The surface that this binder covered on its target, a bacterial SprT-like family protein, had two parts. One was a helical stretch bearing aromatic, aliphatic and basic side chains, and the other was a neighbouring patch of strands and arginine-rich loops.

Target sequence: MVFWSRPLDAQEQAFVRTHFGASLDALLPRMRLYLRRLGDTRRALSMNGGRIFMPRAFFMQSDPRQPLRLSHPQIAGIFAHELLHQWQRLQGMPVTRQAAWLQFKALCTRGDPYAYERCDDPRRMLQRFVHAQVEQQGQMWEDHVRACVAGQGDAAGALIAAHVRGT

Starting design, a 72-residue minibinder with three helices: MKLIDVDASDDSPEEANAAIFLMLSMNLRAAVDDAPTSPDARRRARIYRAALVAHLRRHPGVFAEHIRRHQQ

Computed backbone of the complex, before any changes:
Amino acid sequence: MVFWSRPLDAQEQAFVRTHFGASLDALLPRMRLYLRRLGDTRRALSMNGGRIFMPRAFFMQSDPRQPLRLSHPQIAGIFAHELLHQWQRLQGMPVTRQAAWLQFKALCTRGDPYAYERCDDPRRMLQRFVHAQVEQQGQMWEDHVRACVAGQGDAAGALIAAHVRGT
Amino acid sequence: MKLIDVDASDDSPEEANAAIFLMLSMNLRAAVDDAPTSPDARRRARIYRAALVAHLRRHPGVFAEHIRRHQQ
Repeated sequence: MVFWSRPLDAQEQAFVRTHFGASLDALLPRMRLYLRRLGDTRRALSMNGGRIFMPRAFFMQSDPRQPLRLSHPQIAGIFAHELLHQWQRLQGMPVTRQAAWLQFKALCTRGDPYAYERCDDPRRMLQRFVHAQVEQQGQMWEDHVRACVAGQGDAAGALIAAHVRGT
Repeated sequence: MKLIDVDASDDSPEEANAAIFLMLSMNLRAAVDDAPTSPDARRRARIYRAALVAHLRRHPGVFAEHIRRHQQ
């Protein structure tokens, strides 16, 4: 039996356009949302080909046929994180292999594969984003989108967003 | 835009092996996090750890480039 999935609905597509501009247009019509059924079902996962697995609780009414709860800053941030992995793949980054290594290294060292250093200089933060490994880059983007949905965006996030949008 | 080129990286044996390793590592971490309060999570951690070791033995080159970078 094939796992059920759905395309992004209009509100979810608008979310993508708001934060990524046109940079995900190549994948947007093919993107599919799945209920995360295997492994840690409380965590989101992004796979190649626009496949995004989301926890049941992240959907309205805990129903994957309903829209994602994107007005919730934490859920919006996590969805944006998984969307950034699709963006990274379009940029030619080795997302799966690098993520696998980062997660394994963090497991062995009891470290945090998402950790990055913050600073007050927006241009330096942009440089850190550009050169970050895939999970750190995802976390920086997650934090930016979470802040935007919470009404708390900043100058570093704006520069990062311009870079992601390609403007 | 060449959408097939984006998806073609999926089909390589190296990419598939890395995806399996990624999922096992994340599942093991989640089970380890829950293990103090869950006998089921302790059991799953043992299973995932064994599967991770077996996967590395079957695919010893899965991280060769990354391991080399970390040894510099």

All structures and binding outcomes here were computed, not measured. Each variant was made from the running best, initially the starting design, and substitutions always refer to the binder.

## Variant 1: D7N and R29H

D7 lay in the binder's opening loop and R29 in helix 1. Their contacts were unknown because the starting design could not be placed reliably on the target. The computed result for D7N with R29H was weaker binding. This variant also lacked a dependable pose, so no contact explained the decline, and both substitutions were dropped.

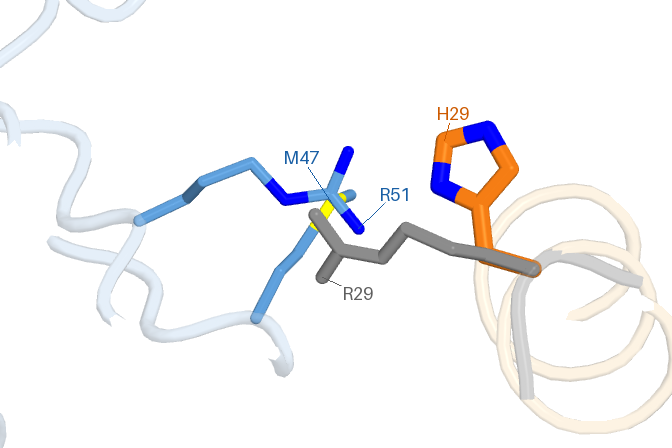
R29H near target M47 and R51, with the old binder laid onto the new pose, the old side chain in gray, the new one in orange and target residues in blue. Each close-up shows one of several predicted models, with close polar atoms joined by dashes; only those that persist from model to model count as bonds in the text.

## Variant 2: L28Y and H70E

Neither L28 in helix 1 nor H70 in helix 3 had assignable contacts. Against the running best, the computed outcome of L28Y with H70E was strongly positive for binding. Y28 rested on target L107, while E70 lay against target W101, hydrogen-bonded to it and formed a salt bridge with target K105. The carboxylate may have helped to fix the pose, although the two effects were not separated. Both substitutions were carried forward.

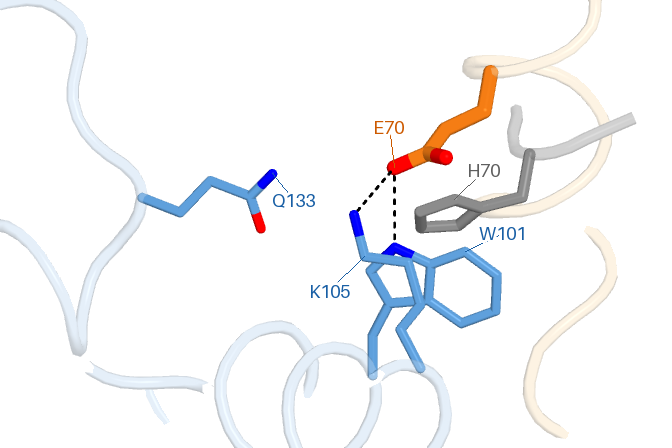
H70E beside target W101, K105 and Q133.

## Variant 3: A8L and Y28L

Loop residue A8 grazed target N48, and Y28 rested on target L107. Upon A8L and Y28L, the complex was predicted to form far more readily. L8 found no lasting partner, and the restored L28 still met L107, but the pose shifted. Binder K2 reached target L38, and binder D5 engaged target R36 and the backbone of R37. Meanwhile, binder E15 lost its salt bridge with target R97, and binder F21 stopped packing against target A100 and F104. The new loop contacts may explain the gain, which could not be assigned to either substitution alone. This variant became the running best.

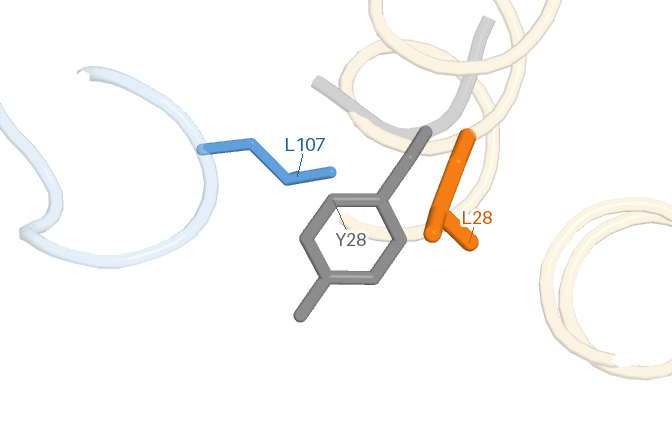
Y28L beside target L107.

## Variant 4: K2P

K2, in the opening loop, lay against target F3 and L38. The K2P change seemed to do essentially nothing to predicted binding. Proline only brushed L38, which suggested that the lysine's packing had contributed little. K2 was retained.

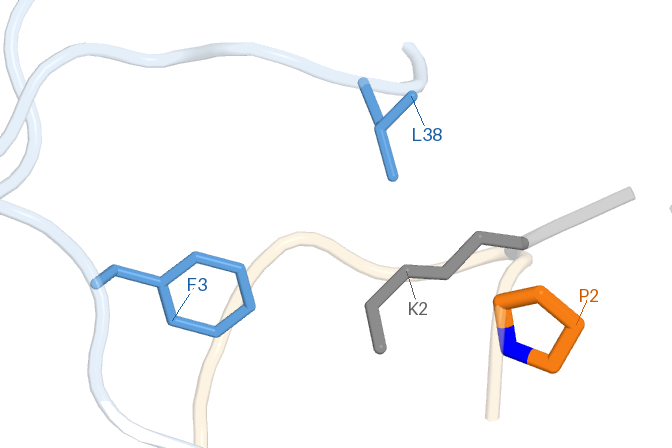
K2P with target F3 and L38.

## Variant 5: S25T

S25 in helix 1 sat against target Q103. The computed verdict on the S25T variant was a roughly equivalent binder. Threonine, larger by a methyl group, reached target F104 and L107 as well as Q103. Elsewhere, binder F21 gained contact with F104 while binder F63 lost it, so the changes may have offset one another. The running best stood.

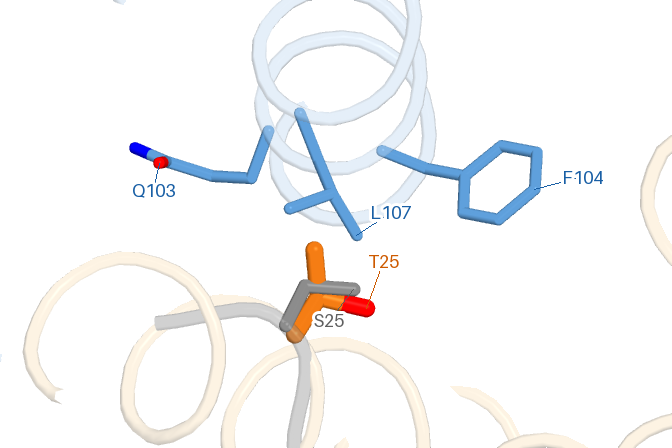
S25T with target Q103, F104 and L107.

## Variant 6: D7E and S25R

Loop residue D7 made a backbone hydrogen bond to target R51, and S25 touched target Q103. In comparison to the running best, the binder carrying D7E and S25R showed a large loss of predicted affinity. It could no longer be placed with confidence. A long, charged arginine might not fit where serine faced the target helix, but D7E could also have contributed. Neither was kept.

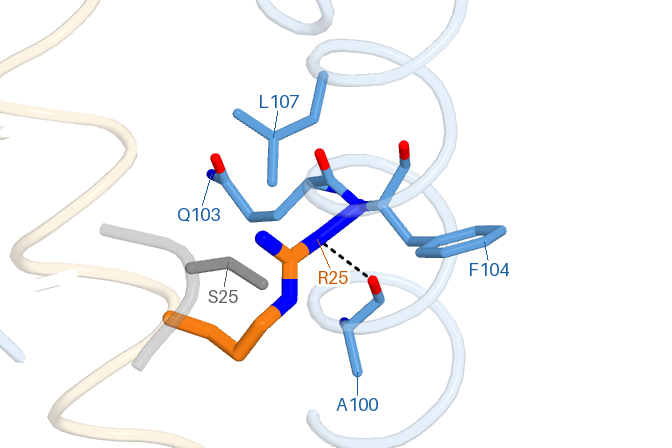
S25R near target A100, Q103, F104 and L107.

## Variant 7: H66E

H66 in helix 3 leaned on target R97 and W101. For H66E, the calculation gave tighter binding to the target. Glutamate preserved the contact with W101 and formed a salt bridge with R97. That charge pairing probably accounted for the gain, even though binder R69 now also lay near the like-charged R97. H66E joined the running best.

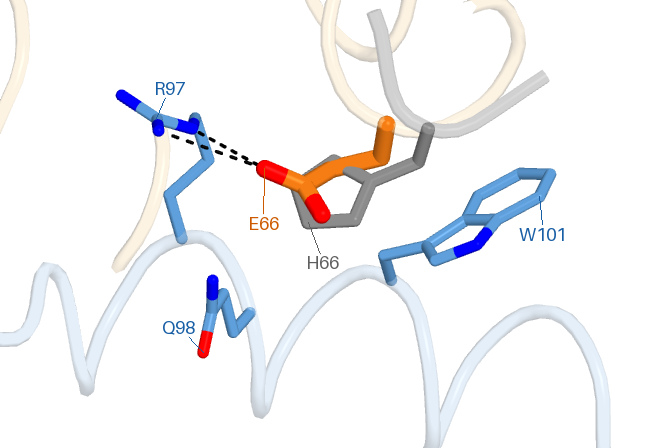
H66E with target R97, Q98 and W101.

## Variant 8: E66I

E66 paired with target R97 and lay against target W101. Set against the running best, E66I was computed to be negative for binding. Isoleucine packed against target Q98 and W101 but could not form the salt bridge. With glutamate ahead of both histidine and isoleucine, negative charge appeared to matter more here than packing alone. E66 stayed.

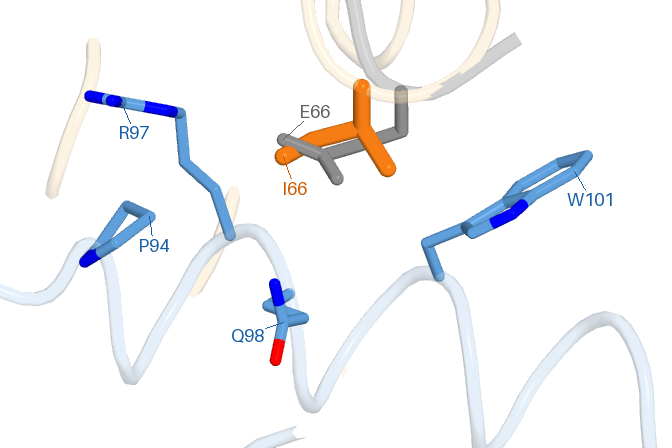
E66I among target P94, R97, Q98 and W101.

## Variant 9: D5V and R69E

Loop residue D5 formed a salt bridge with target R36 and hydrogen-bonded to the backbone of target R37 and L38. R69 in helix 3 lay near target R97. Upon D5V and R69E, the modelled complex formed far less readily. V5 made only nonpolar contact with target F3 and L38, and E69 scarcely reached target Q98. Losing the aspartate's polar network probably outweighed any relief of repulsion, though neither substitution was tested alone. Both were discarded.

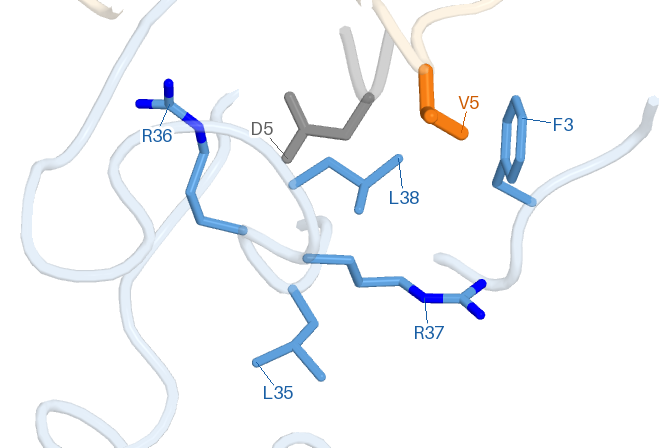
D5V with target F3, L35, R36, R37 and L38.

## Variant 10: V32L

V32 in helix 1 had no persistent contact with the target. In the prediction, V32L seemed neither to help nor to hurt. The longer leucine just reached target L107, apparently too lightly to matter, and was not adopted.

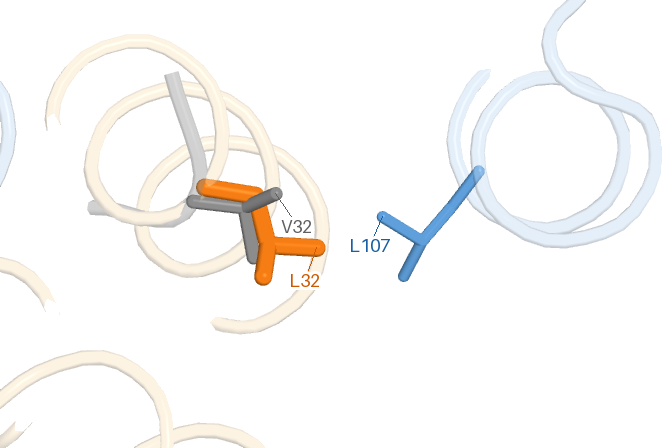
V32L near target L107.

## Variant 11: D11L

D11, in the opening loop, formed a salt bridge with target R51. For the D11L variant, the predicted verdict was a severely impaired binder. Leucine settled against target N48, and binder E15 lost its contacts with target N48 and T96. The substitution probably cost both a charge pair and the nearby seating of helix 1, and it was set aside.

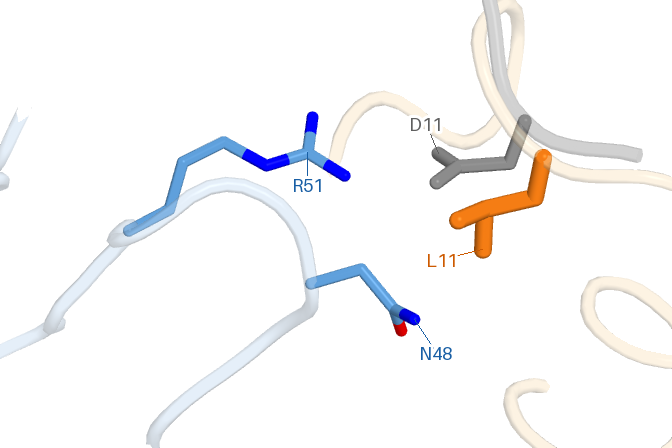
D11L with target N48 and R51.

## Variant 12: D11T and A30T

D11 paired with target R51, while A30 in helix 1 touched target D40. Relative to the running best, the binder carrying D11T and A30T showed a loss of computed affinity. T11 hydrogen-bonded to target N48, and T30 to target D40 and R43. Binder D10 took over the salt bridge with R51, but binder D5 lost its hold on target R36 and R37. The new bonds apparently did not repay this rearrangement of the loop. Neither substitution could be blamed alone, and neither was kept.

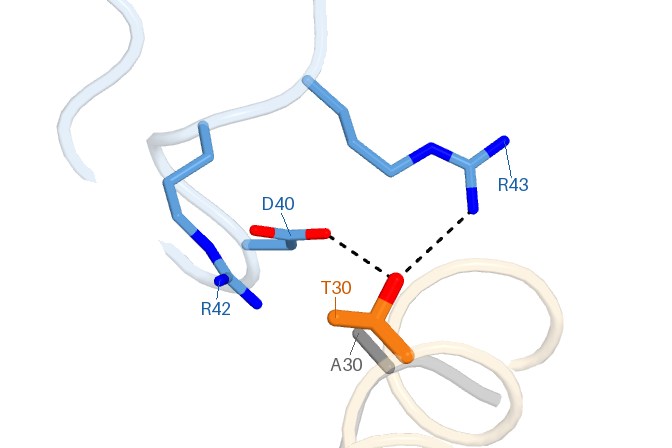
A30T with target D40, R42 and R43.

## Variant 13: E70Y

E70 lay against target W101 and K105, with a hydrogen bond to the first and a salt bridge to the second. Weaker binding was computed for E70Y. Tyrosine still touched both residues but made neither polar interaction, which suggested that the carboxylate was what suited this site. E70 remained.

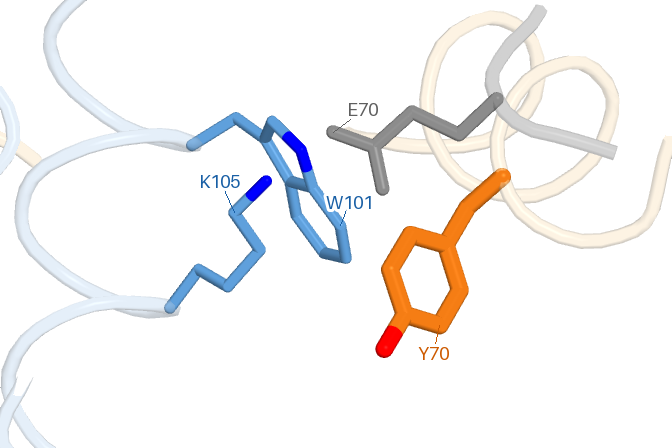
E70Y beside target W101 and K105.

## Variant 14: D5I and E70Y

D5 held the target loop from R36 to L38, and E70 engaged target W101 and K105. Compared with the running best, D5I with E70Y came out strongly negative for predicted binding. I5 had no stable partner, and Y70 touched only W101. Because E70Y alone had cost less, the further decline pointed to D5I, probably through loss of the salt bridge and hydrogen bonds. The running best was unchanged.

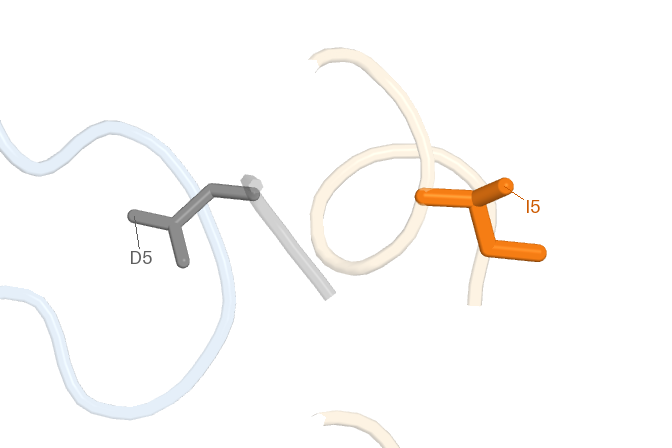
D5I, with the old binder laid onto the new pose and no target residue close enough to be drawn.

## Variant 15: S25T

S25 still touched target Q103 when S25T was tried again, now in a binder carrying E66. Upon this substitution, the complex was predicted to form about as readily as before. Threonine again added contacts with target F104 and L107, so extra packing here seemed to bring little. Serine was retained.

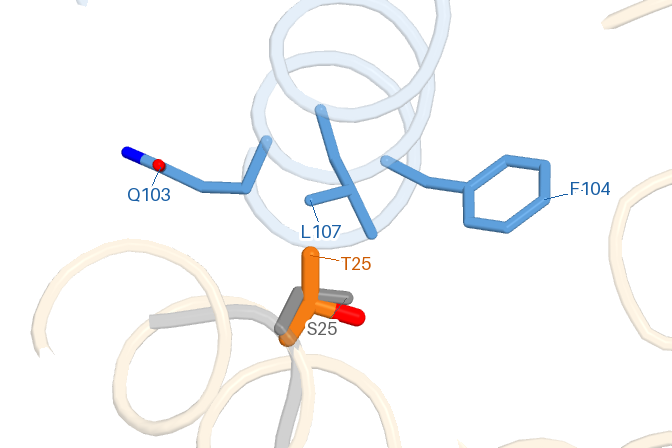
S25T beside target Q103, F104 and L107.

## Variant 16: F21A

F21 in helix 1 made only glancing contact with target A100. The F21A change seemed to help predicted binding. Alanine touched A100 just as lightly, while binder L56 in helix 2 gained contact with target F104. Removing a bulky, little-used ring may have let the helices settle. However, the L56 contact had also appeared in variants that did not improve, so the contacts did not fully explain the gain. F21A was carried forward.

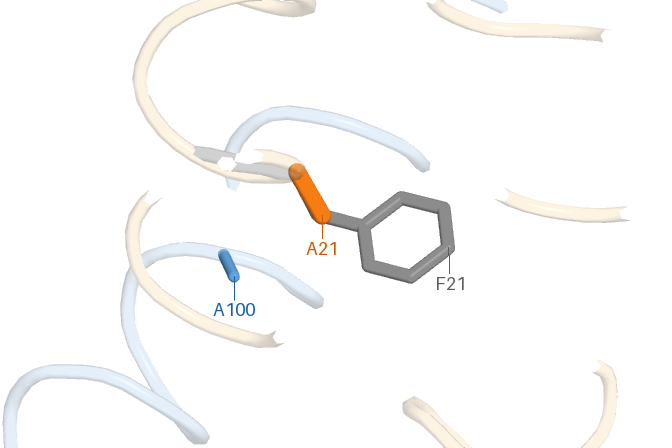
F21A near target A100.

## What this target wanted from a binder

Variant 16 was the overall best. It differed from the start by A8L, F21A, H66E and H70E, had a confidently modelled interface and was predicted to bind far better.

Final sequence: MKLIDVDLSDDSPEEANAAIALMLSMNLRAAVDDAPTSPDARRRARIYRAALVAHLRRHPGVFAEEIRREQQ

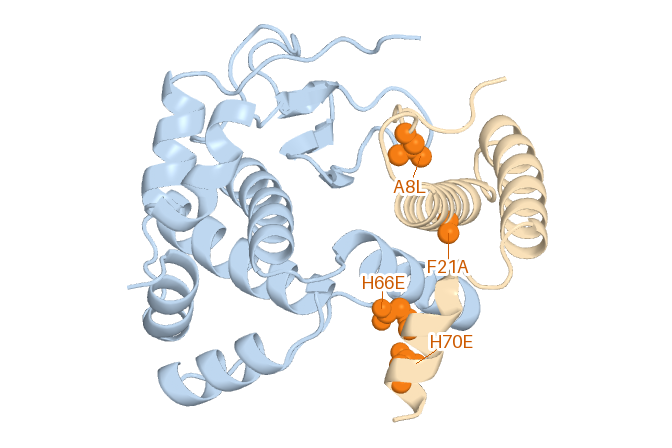
The whole final complex, with the target in pale blue, the binder in pale orange and the side chains that differ from the start as orange spheres.

The predictions favored acidic binder side chains facing the target's basic ones. In the opening loop, D5 paired with target R36 and bonded to the adjoining backbone, while D11 paired with target R51. In helix 3, E66 and E70 paired with target R97 and K105 respectively, and both lay against target W101.

Nonpolar packing accompanied these charge pairs, although most of it was never varied. Binder V6, A19 and M23 met target M47, binder L28 met target L107, and binder L52, L56 and F63 gathered around target F104.

In helix 1, the predictions preferred alanine to phenylalanine at position 21 and accepted either serine or threonine at 25. Proline at 2 and leucine at 32 made little difference. Arginine at 25 remained suspect, though it was tested only alongside D7E. The clearest thing to avoid was replacing the carboxylate at binder position 5, 11, 66 or 70 with an uncharged side chain, since every variant that did so was predicted to bind more weakly, even when the new residue still touched the target.